# Fitting a nanobody to a mixed polar and hydrophobic site on an AsnC family regulator

A surface that mixes hydrophobic and charged side chains poses a problem of desolvation: covering its nonpolar parts is favorable, but stripping water from the neighboring charges has a cost. The site considered here, on an AsnC family transcriptional regulator from Actinomycetota, spreads such a mixture over helix, strands and loops.

Target sequence: MDDLDRAILAQLRKDARTSISSIASDLKVARATVQHRITRLENDGTIVGYTVKVNPGSSSNVVRAIMSIATEGNTAKSVVTRLSSSPNVTAVHSTNGKWDLIADIQADSLEEFDKAINEIREMKEISSSETNLLLSTYAF

Starting nanobody: QVQLVESGGGLVQPGGRLRLSCAASGFTFKVIYMQWYRQSPGTERELVAAIMFFLMIMDYGDSVKGRFTISRDNAKTTVYLEMNSLKPEDTATYYCSAYTSPGHYWGRGTQVTVSS

Here is the predicted structure of the unmutated complex.
């Protein structure tokens, strides 16, 4: 990955909807060069995907939480795999210290949230957990 | 030492009202949300209502929407269920539960019977 690739990625991080023409103009390179670089970055897995950020306050009944998870022995990878199949787990982070994993959880109702949490806590590989609600989110 | 104690159940005629209470004590962790479930013999437990302690979020089962109201008293760590327009199909044992950061706890239940 060279400096041009990094400059293209910086533009995309700022606004992924930026046109090829705009990136090319800003970086003073040909449109074809930008397109080729983006395609290569997508194909080699440097760009894994694109997403949107949504203001959490736009959904009045959305419950968001983190669950800190301590796993038994050397089972963290298998727990991550099982968490990835849950529709309510939006991300899983490995961490250091007392906890092995932190799961980001989102549900559209308290009933859905309760079900999701209980399903996670039923995993035998989990030795302990702690659930903390995200009461306010300040998006940047 | 953690206890959930339900009260306020009893026998009431159709169209009547009851107020259930669930008092929580002995918790060393903050309660995140509390729920009311009900169960009739031979059936699975059914969610009646739930309330969060840190957010203004309540949830109700479809069969009780508009008739039941859940509320809380944070100072006493107590949850209430106001039951209006009671029907025979509301007859069940009503259980309180509390979800804390590390655990989930259940009360022993209180019987509600709606019958003429």
């Amino acid at each position: 990955m060279d400096d041009l690739d990094r400059a293209i990625l910086a533009q995309l991080r700022k606004d992924a909807r930026t046109s090829i023409s705009s990136i090319a103009s800003d970086l003073k390179v040909a449109r074809a060069t930008v397109q080729h670089r983006i395609t290569r970055l997508e194909n080699d897995g440097t760009i894994v995907g694109y997403t949107v950020k949504v203001n959490p306050g736009s959904s009045s009944n959305v419950v968001r939480a983190i669950m800190s998870i301590a796993t038994e022995g050397n089972t963290a990878k298998s727990v991550v795999t099982r968490l990835s199949s849950s529709p309510n787990v939006t991300a899983v982070h490995s961490t250091n210290g007392k906890w092995d994993l932190i799961a980001d959880i989102q549900a559209d109702s308290l009933e859905e949230f309760d079900k999701a949490i209980n399903e996670i806590r039923e995993m035998k590989e989990i030795s302990s957990s702690e659930t903390n609600l995200l009461l306010s989110t300040y998006a940047f | 030492q953690v206890q959930l104690v339900e009260s306020g159940g009893g026998l009431v005629q159709p169209g009547g009202r009851l107020r259930l209470s669930c008092a929580a004590s002995g918790f060393t962790f903050k309660v995140i949300y509390m729920q009311w479930y009900r169960q009739s013999p031979g059936t699975e437990r059914e969610l009646v209502a739930a309330i969060m302690f840190f957010l203004m979020i309540m949830d109700y089962g479809d069969s009780v929407k508009g008739r039941f109201t859940i509320s809380r008293d944070n100072a006493k760590t107590t949850v209430y269920l106001e039951m209006n327009s009671l029907k025979p199909e509301d007859t069940a044992t009503y259980y309180c539960s509390a979800y804390t950061s590390p655990g989930h706890y259940w009360g022993r239940g209180t019987q509600v019977t709606v019958s003429s």

All structures and binding outcomes here are predictions, with no affinity measurements to support them. Residues are numbered sequentially along each chain, without an antibody numbering scheme. Each mutant carries swaps in the nanobody's binding loops (CDR1 to CDR3) and is compared with the template, the best design so far. The starting nanobody has no reliable pose on the target, so its contacts cannot be assigned.

## 1. Positions 33 and 101

The first mutant changes Tyr33 to Ser in CDR1 and Ser101 to Asn in CDR3. It is a poorer predicted binder. Its placement is also uncertain, leaving no structural explanation.

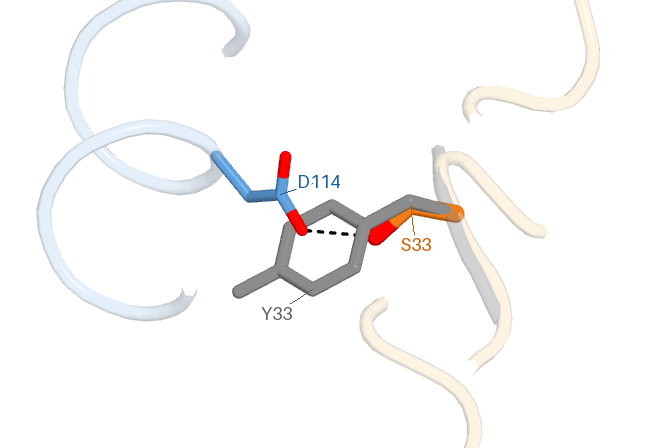
Tyr33 to Ser with target Asp114, the old binder overlaid on the new pose (old side chain gray, new orange, target blue). Dashes in these pictures mark polar contacts in a single prediction; the text follows the consensus of the predictions, so the two can differ.

## 2. Positions 33, 101 and 103

Tyr33 to Phe accompanies two CDR3 swaps, Ser101 to Ala and Gly103 to Leu. The modelled interaction gets weaker. Making these positions more hydrophobic does not yield a settled pose.

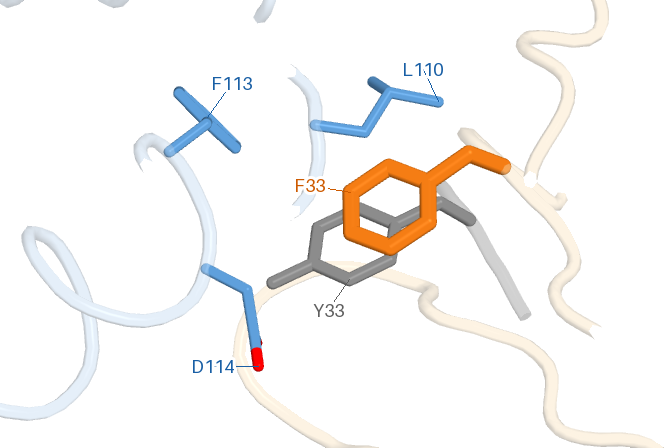
Tyr33 to Phe with target Leu110, Phe113 and Asp114.

## 3. Positions 33, 59 and 100

Each loop receives a swap: Tyr33 to Arg, Asp59 to Ser and Thr100 to Asn. This more positively charged mutant comes out behind in the prediction, still without a dependable placement.

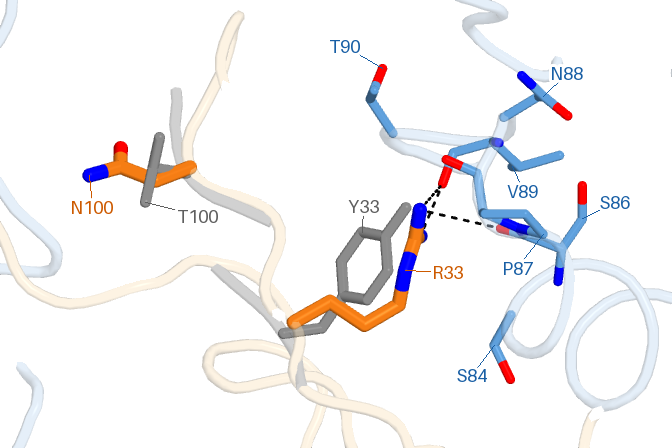
Tyr33 to Arg and Thr100 to Asn with target Ser84 and Ser86 through Thr90, the old binder overlaid on the new pose.

## 4. Positions 55, 99, 102 and 103

Leu55 to Glu in CDR2 joins Tyr99 to Trp, Pro102 to Ala and Gly103 to Ala in CDR3. The result is a poorer predicted binder, whose pose is too doubtful to interpret.

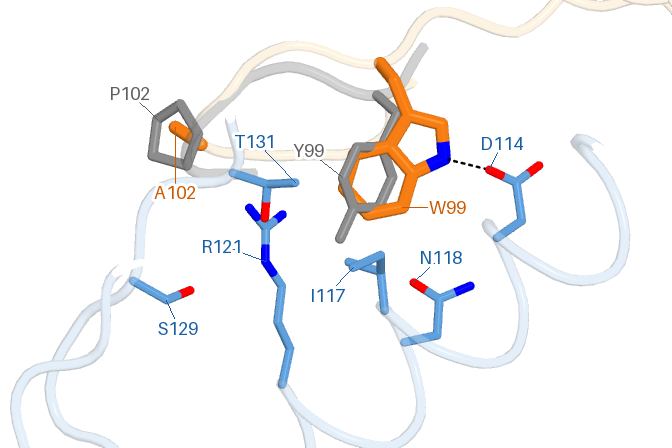
Tyr99 to Trp and Pro102 to Ala with target residues including Ile117, Arg121 and Thr131.

## 5. Position 55

Leu55 to Tyr replaces a branched side chain with a phenol ring. The modelled interaction weakens. Leucine is preferred in this background, though no trustworthy contacts show why.

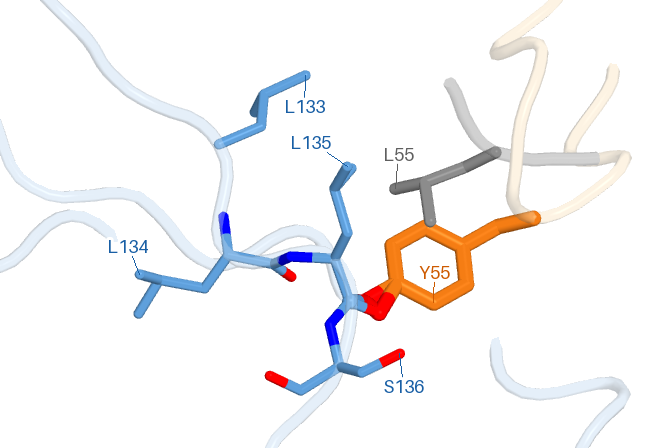
Leu55 to Tyr with target Leu133 through Ser136.

## 6. Positions 33, 55, 99 and 101

This mutant combines Tyr33 to Ile, Leu55 to Ile, Tyr99 to Leu and Ser101 to Arg. It falls behind in the prediction with its pose unresolved, and the starting sequence remains the template.

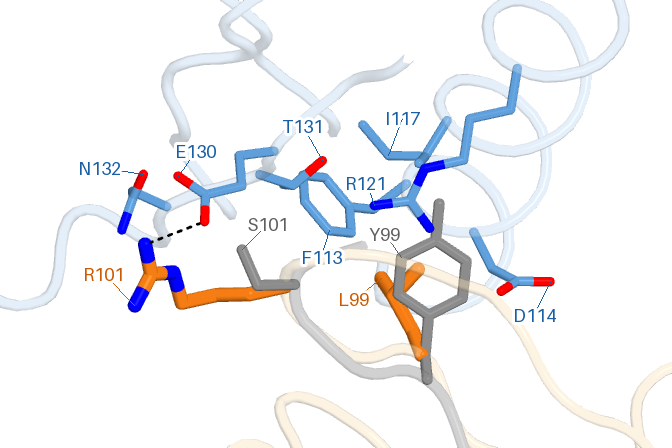
Ser101 to Arg and Tyr99 to Leu with target residues including Phe113, Ile117 and Glu130.

## 7. Positions 101, 102 and 103

Consecutive CDR3 residues change: Ser101 to Thr, Pro102 to Arg and Gly103 to Ile. The mutant is a better predicted binder and becomes the template.

A defined pose now emerges. The backbone of binder Thr101 hydrogen-bonds to the backbone of target Thr131, in a strand, and to Arg121 on the target helix. Binder Arg102 also bonds to Arg121 through its backbone and forms a salt bridge with target Glu130, despite the like charge of target Lys98 nearby. Binder Ile103 only grazes Arg121. The backbone bonds and salt bridge plausibly anchor the loop, but no swap can be credited alone.

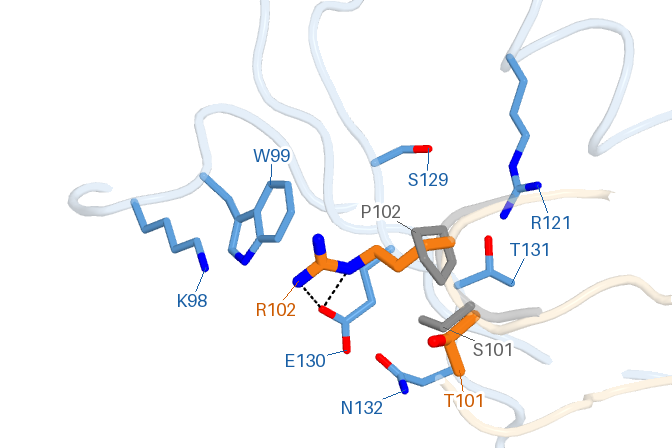
Ser101 to Thr and Pro102 to Arg with target residues including Lys98, Arg121, Glu130 and Thr131.

## 8. Positions 33, 103 and 104

The swaps are Tyr33 to Phe, Ile103 to Gly and His104 to Ser. In the template, Tyr33 rests against target Leu110, Phe113 and Asp114, hydrogen-bonding to the last. Ile103 grazes target Arg121, while His104 brushes target Asp114, Asn118 and Arg121.

The mutant comes out far behind in the prediction and loses its defined pose. Glycine may make CDR3 too flexible, although the swaps are not separated.

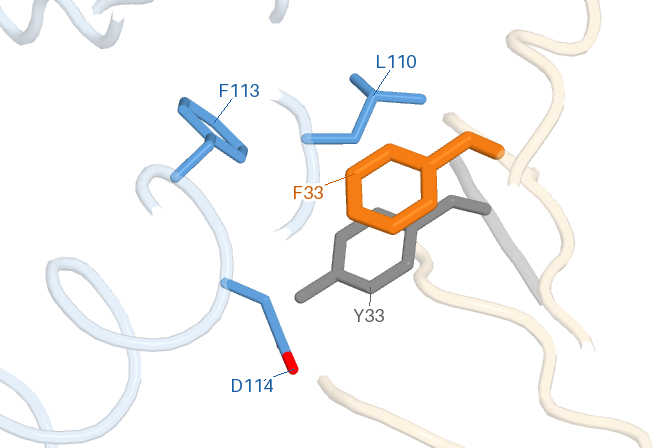
Tyr33 to Phe with target Leu110, Phe113 and Asp114.

## 9. Positions 33, 57 and 99

Tyr33 to Phe now comes with Ile57 to Arg and Tyr99 to Phe. Tyr33 bonds to target Asp114, and Ile57 in CDR2 touches target Asn61. Tyr99 lies against target Ile117 and Arg121 and hydrogen-bonds to Thr131.

The modelled interaction gets stronger, and all three swaps are kept. Both tyrosine hydrogen bonds vanish, but Phe33 retains its packing and Phe99 extends its own to target Phe113 and Asp114. Arg57 adds a bond to the Asn61 backbone. Binder Asp59 shifts its hydrogen bond from the backbone of target Glu111 to that of Leu110, escaping a like charge. Closer aromatic packing and reduced repulsion may both contribute.

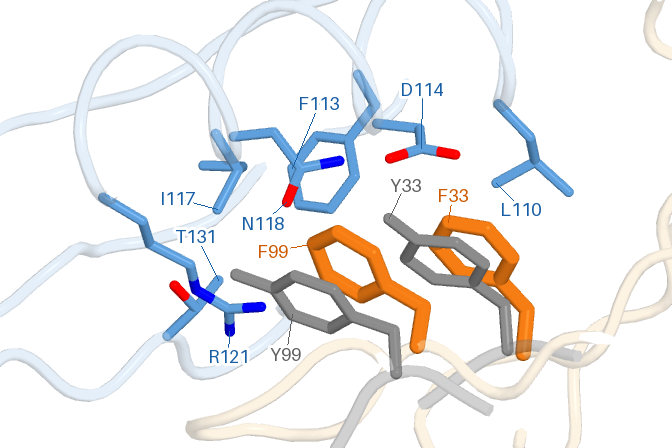
Tyr99 to Phe and Tyr33 to Phe with target residues including Leu110, Phe113, Asp114 and Ile117.

## 10. Positions 32, 52 and 100

This mutant carries Ile32 to Phe, Met52 to Phe and Thr100 to Gln. Ile32 contacts target Thr131 and Leu133, Met52 meets target Leu110 and Leu133, and the Thr100 backbone bonds to target Arg121.

It is a much poorer predicted binder and cannot be placed reliably. The added rings may overcrowd the space around Leu133, though the glutamine could also matter.

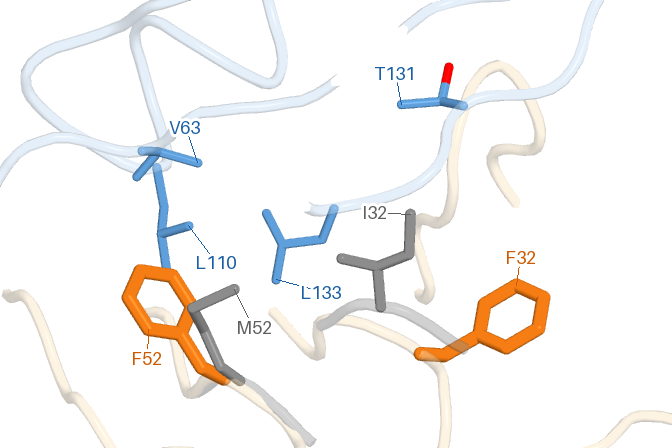
Met52 to Phe and Ile32 to Phe with target Val63, Leu110, Thr131 and Leu133, the mutant overlaid on the template's pose.

## 11. Positions 103 and 104

Ile103 to Ala is paired with His104 to Asp. The isoleucine scarcely reaches target Arg121, while the histidine now hydrogen-bonds to target Asp114 and Asn118.

The pair comes out ahead in the prediction and enters the template. Ala103 remains peripheral. Asp104 keeps the Asn118 bond and gains a salt bridge with Arg121, which may outweigh its proximity to the like-charged Asp114 and the loss of binder Tyr37's bond to that residue.

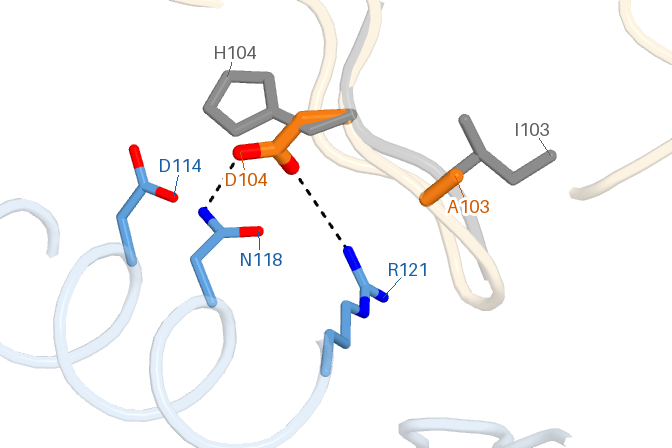
His104 to Asp and Ile103 to Ala with target Asp114, Asn118 and Arg121.

## 12. Positions 57 and 104

Arg57 to Val alters the partner of target Asn61, and Asp104 to Arg reverses the charge facing target Asp114, Asn118 and Arg121.

The modelled interaction is weaker. Val57 touches target Leu110 instead, and Arg104 forms a salt bridge with Asp114. These gains apparently fail to repay the lost bonds to Asn61, Asn118 and Arg121, together with binder Asp59's hold on Leu110.

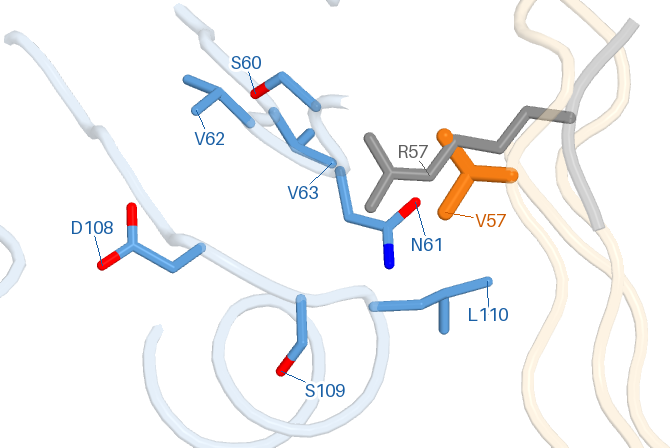
Arg57 to Val with target residues including Asn61, Val63 and Leu110.

## 13. Positions 50, 100 and 104

The swaps are Ala50 to Phe, Thr100 to Val and Asp104 to Gln. Ala50 in CDR2 sits against target Leu110, while the Thr100 backbone and Asp104 side chain engage target Arg121.

The prediction puts this mutant far behind, with no credible pose. A ring may not fit where alanine sits, and glutamine cannot keep the salt bridge, but neither cause is isolated.

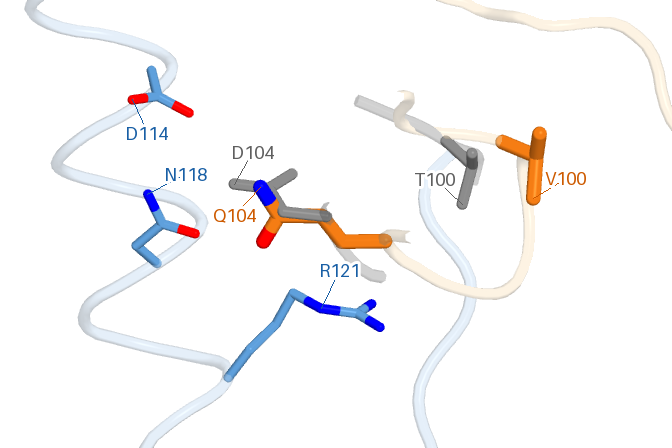
Asp104 to Gln and Thr100 to Val with target Asp114, Asn118 and Arg121.

## 14. Position 104

Asp104 to Ser is the only swap. The aspartate bonds to target Asn118, pairs with Arg121 and lies near Asp114.

A better predicted binder results, and serine is carried forward. Ser104 preserves the Asn118 bond, and binder Tyr37 regains its bond to Asp114. Removing a charge from beside that acid seems to be worth more than the salt bridge.

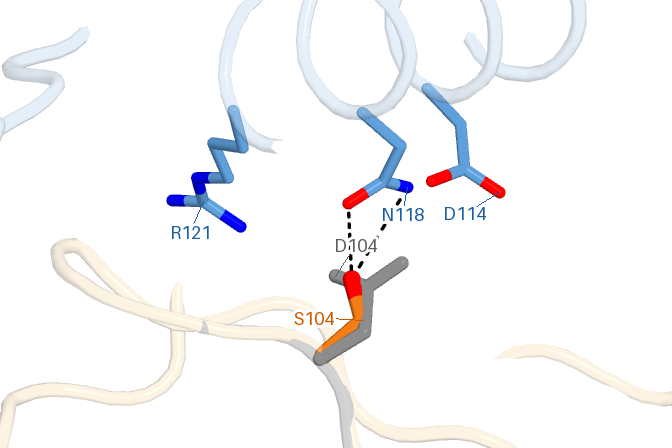
Asp104 to Ser with target Asp114, Asn118 and Arg121.

## 15. Positions 33, 59 and 104

This mutant combines Phe33 to Tyr, Asp59 to Asn and Ser104 to Thr. Phe33 covers target Leu110, Phe113 and Asp114, Asp59 bonds to the Leu110 backbone, and Ser104 bonds to target Asn118.

The modelled interaction gets much weaker, even though Tyr33 adds a hydrogen bond to Asp114 and Thr104 adds one to target Arg121. Asn59 merely brushes target Glu111, binder Ala50 leaves Leu110, and binder Tyr37 loses Asp114. A loosened grip around Leu110 is one possible cause.

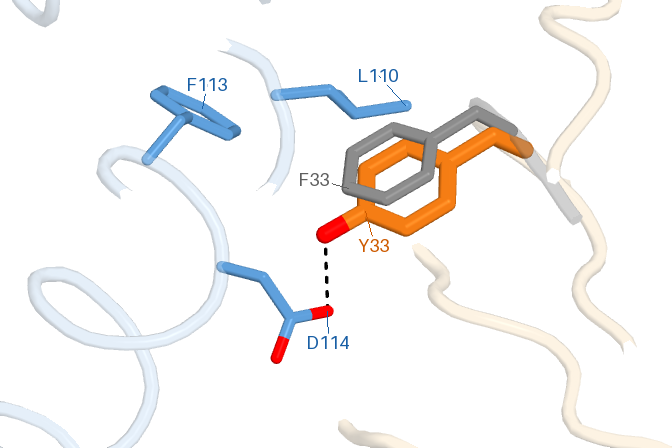
Phe33 to Tyr with target Leu110, Phe113 and Asp114.

## 16. Positions 30, 32, 54 and 55

Lys30 to Thr and Ile32 to Leu in CDR1 accompany Phe54 to Gln and Leu55 to Ala in CDR2. Lys30 has no persistent contact, Ile32 touches target Leu133, and the other two lie against target Leu135.

The mutant comes out ahead in the prediction and becomes the template. Leu32 reaches target Thr131 as well as Leu133, Gln54 still meets Leu135, and Thr30 and Ala55 make no lasting contact. Binder Tyr37 loses its bond to target Asp114. A better fit against the strand may help, but the contacts explain this gain only partly.

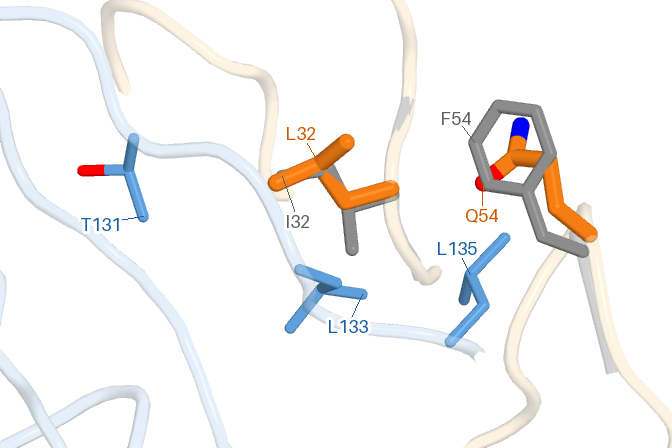
Ile32 to Leu and Phe54 to Gln with target Thr131, Leu133 and Leu135.

## 17. Positions 33, 54 and 104

The swaps are Phe33 to Tyr, Gln54 to Asp and Ser104 to Asn. The old residues contact, respectively, the target patch around Phe113, target Leu135 and target Asn118.

This is a far poorer predicted binder. Tyr33 hydrogen-bonds to target Asp114 but no longer packs against it, Asp54 stays beside Leu135, and Asn104 adds a bond to target Arg121. Desolvating a hydroxyl and a carboxylate beside hydrophobic residues may cost more than the new bonds return.

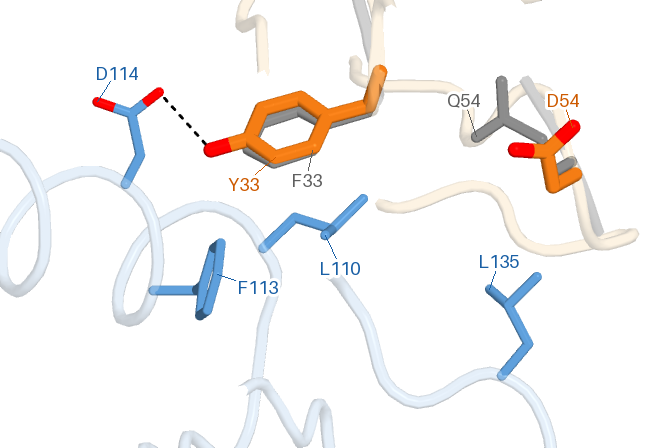
Phe33 to Tyr and Gln54 to Asp with target Leu110, Phe113, Asp114 and Leu135.

## What the predictions favor

Mutant 16 is the best design overall, a far better predicted binder than the start, with a confidently modelled interface.

Final sequence: QVQLVESGGGLVQPGGRLRLSCAASGFTFTVLFMQWYRQSPGTERELVAAIMFQAMRMDYGDSVKGRFTISRDNAKTTVYLEMNSLKPEDTATYYCSAFTTRASYWGRGTQVTVSS

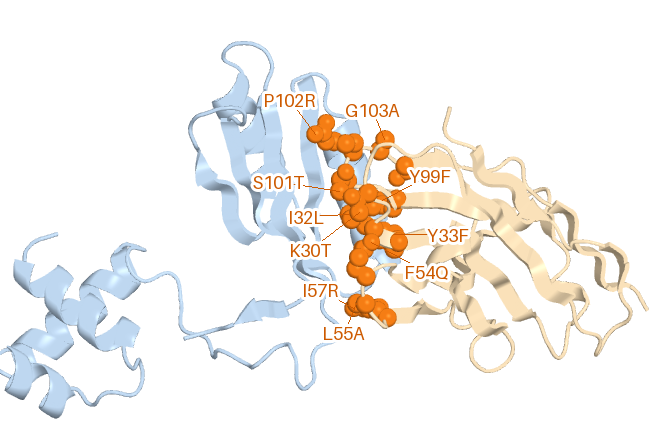
The final complex, with the target pale blue, the binder pale orange and side chains that differ from the start as orange spheres.

The predictions favor a binder that holds the target's helix and strand together. Binder Phe33 and Phe99 cover the helical face at Leu110, Phe113 and Ile117, while Leu32 meets the target strand at Thr131 and Leu133. In CDR3, the Thr100 and Thr101 backbones engage target Arg121, Thr101 pairs with the strand, and Arg102 supplies a positive charge for target Glu130. Binder Arg57 and Asp59 provide hydrogen bonds to the target backbone.

At binder position 104, a small, neutral serine that bonds to target Asn118 is preferred to aspartate, the only gain traced to a single swap. The main cautions are less certain because they come from combined swaps: the predictions disfavor mutants with bulky rings at binder positions 32, 50 and 52, glycine restored at 103, or tyrosine restored at 33. On this surface, close packing without charge conflict appears to matter more than additional hydrogen bonds.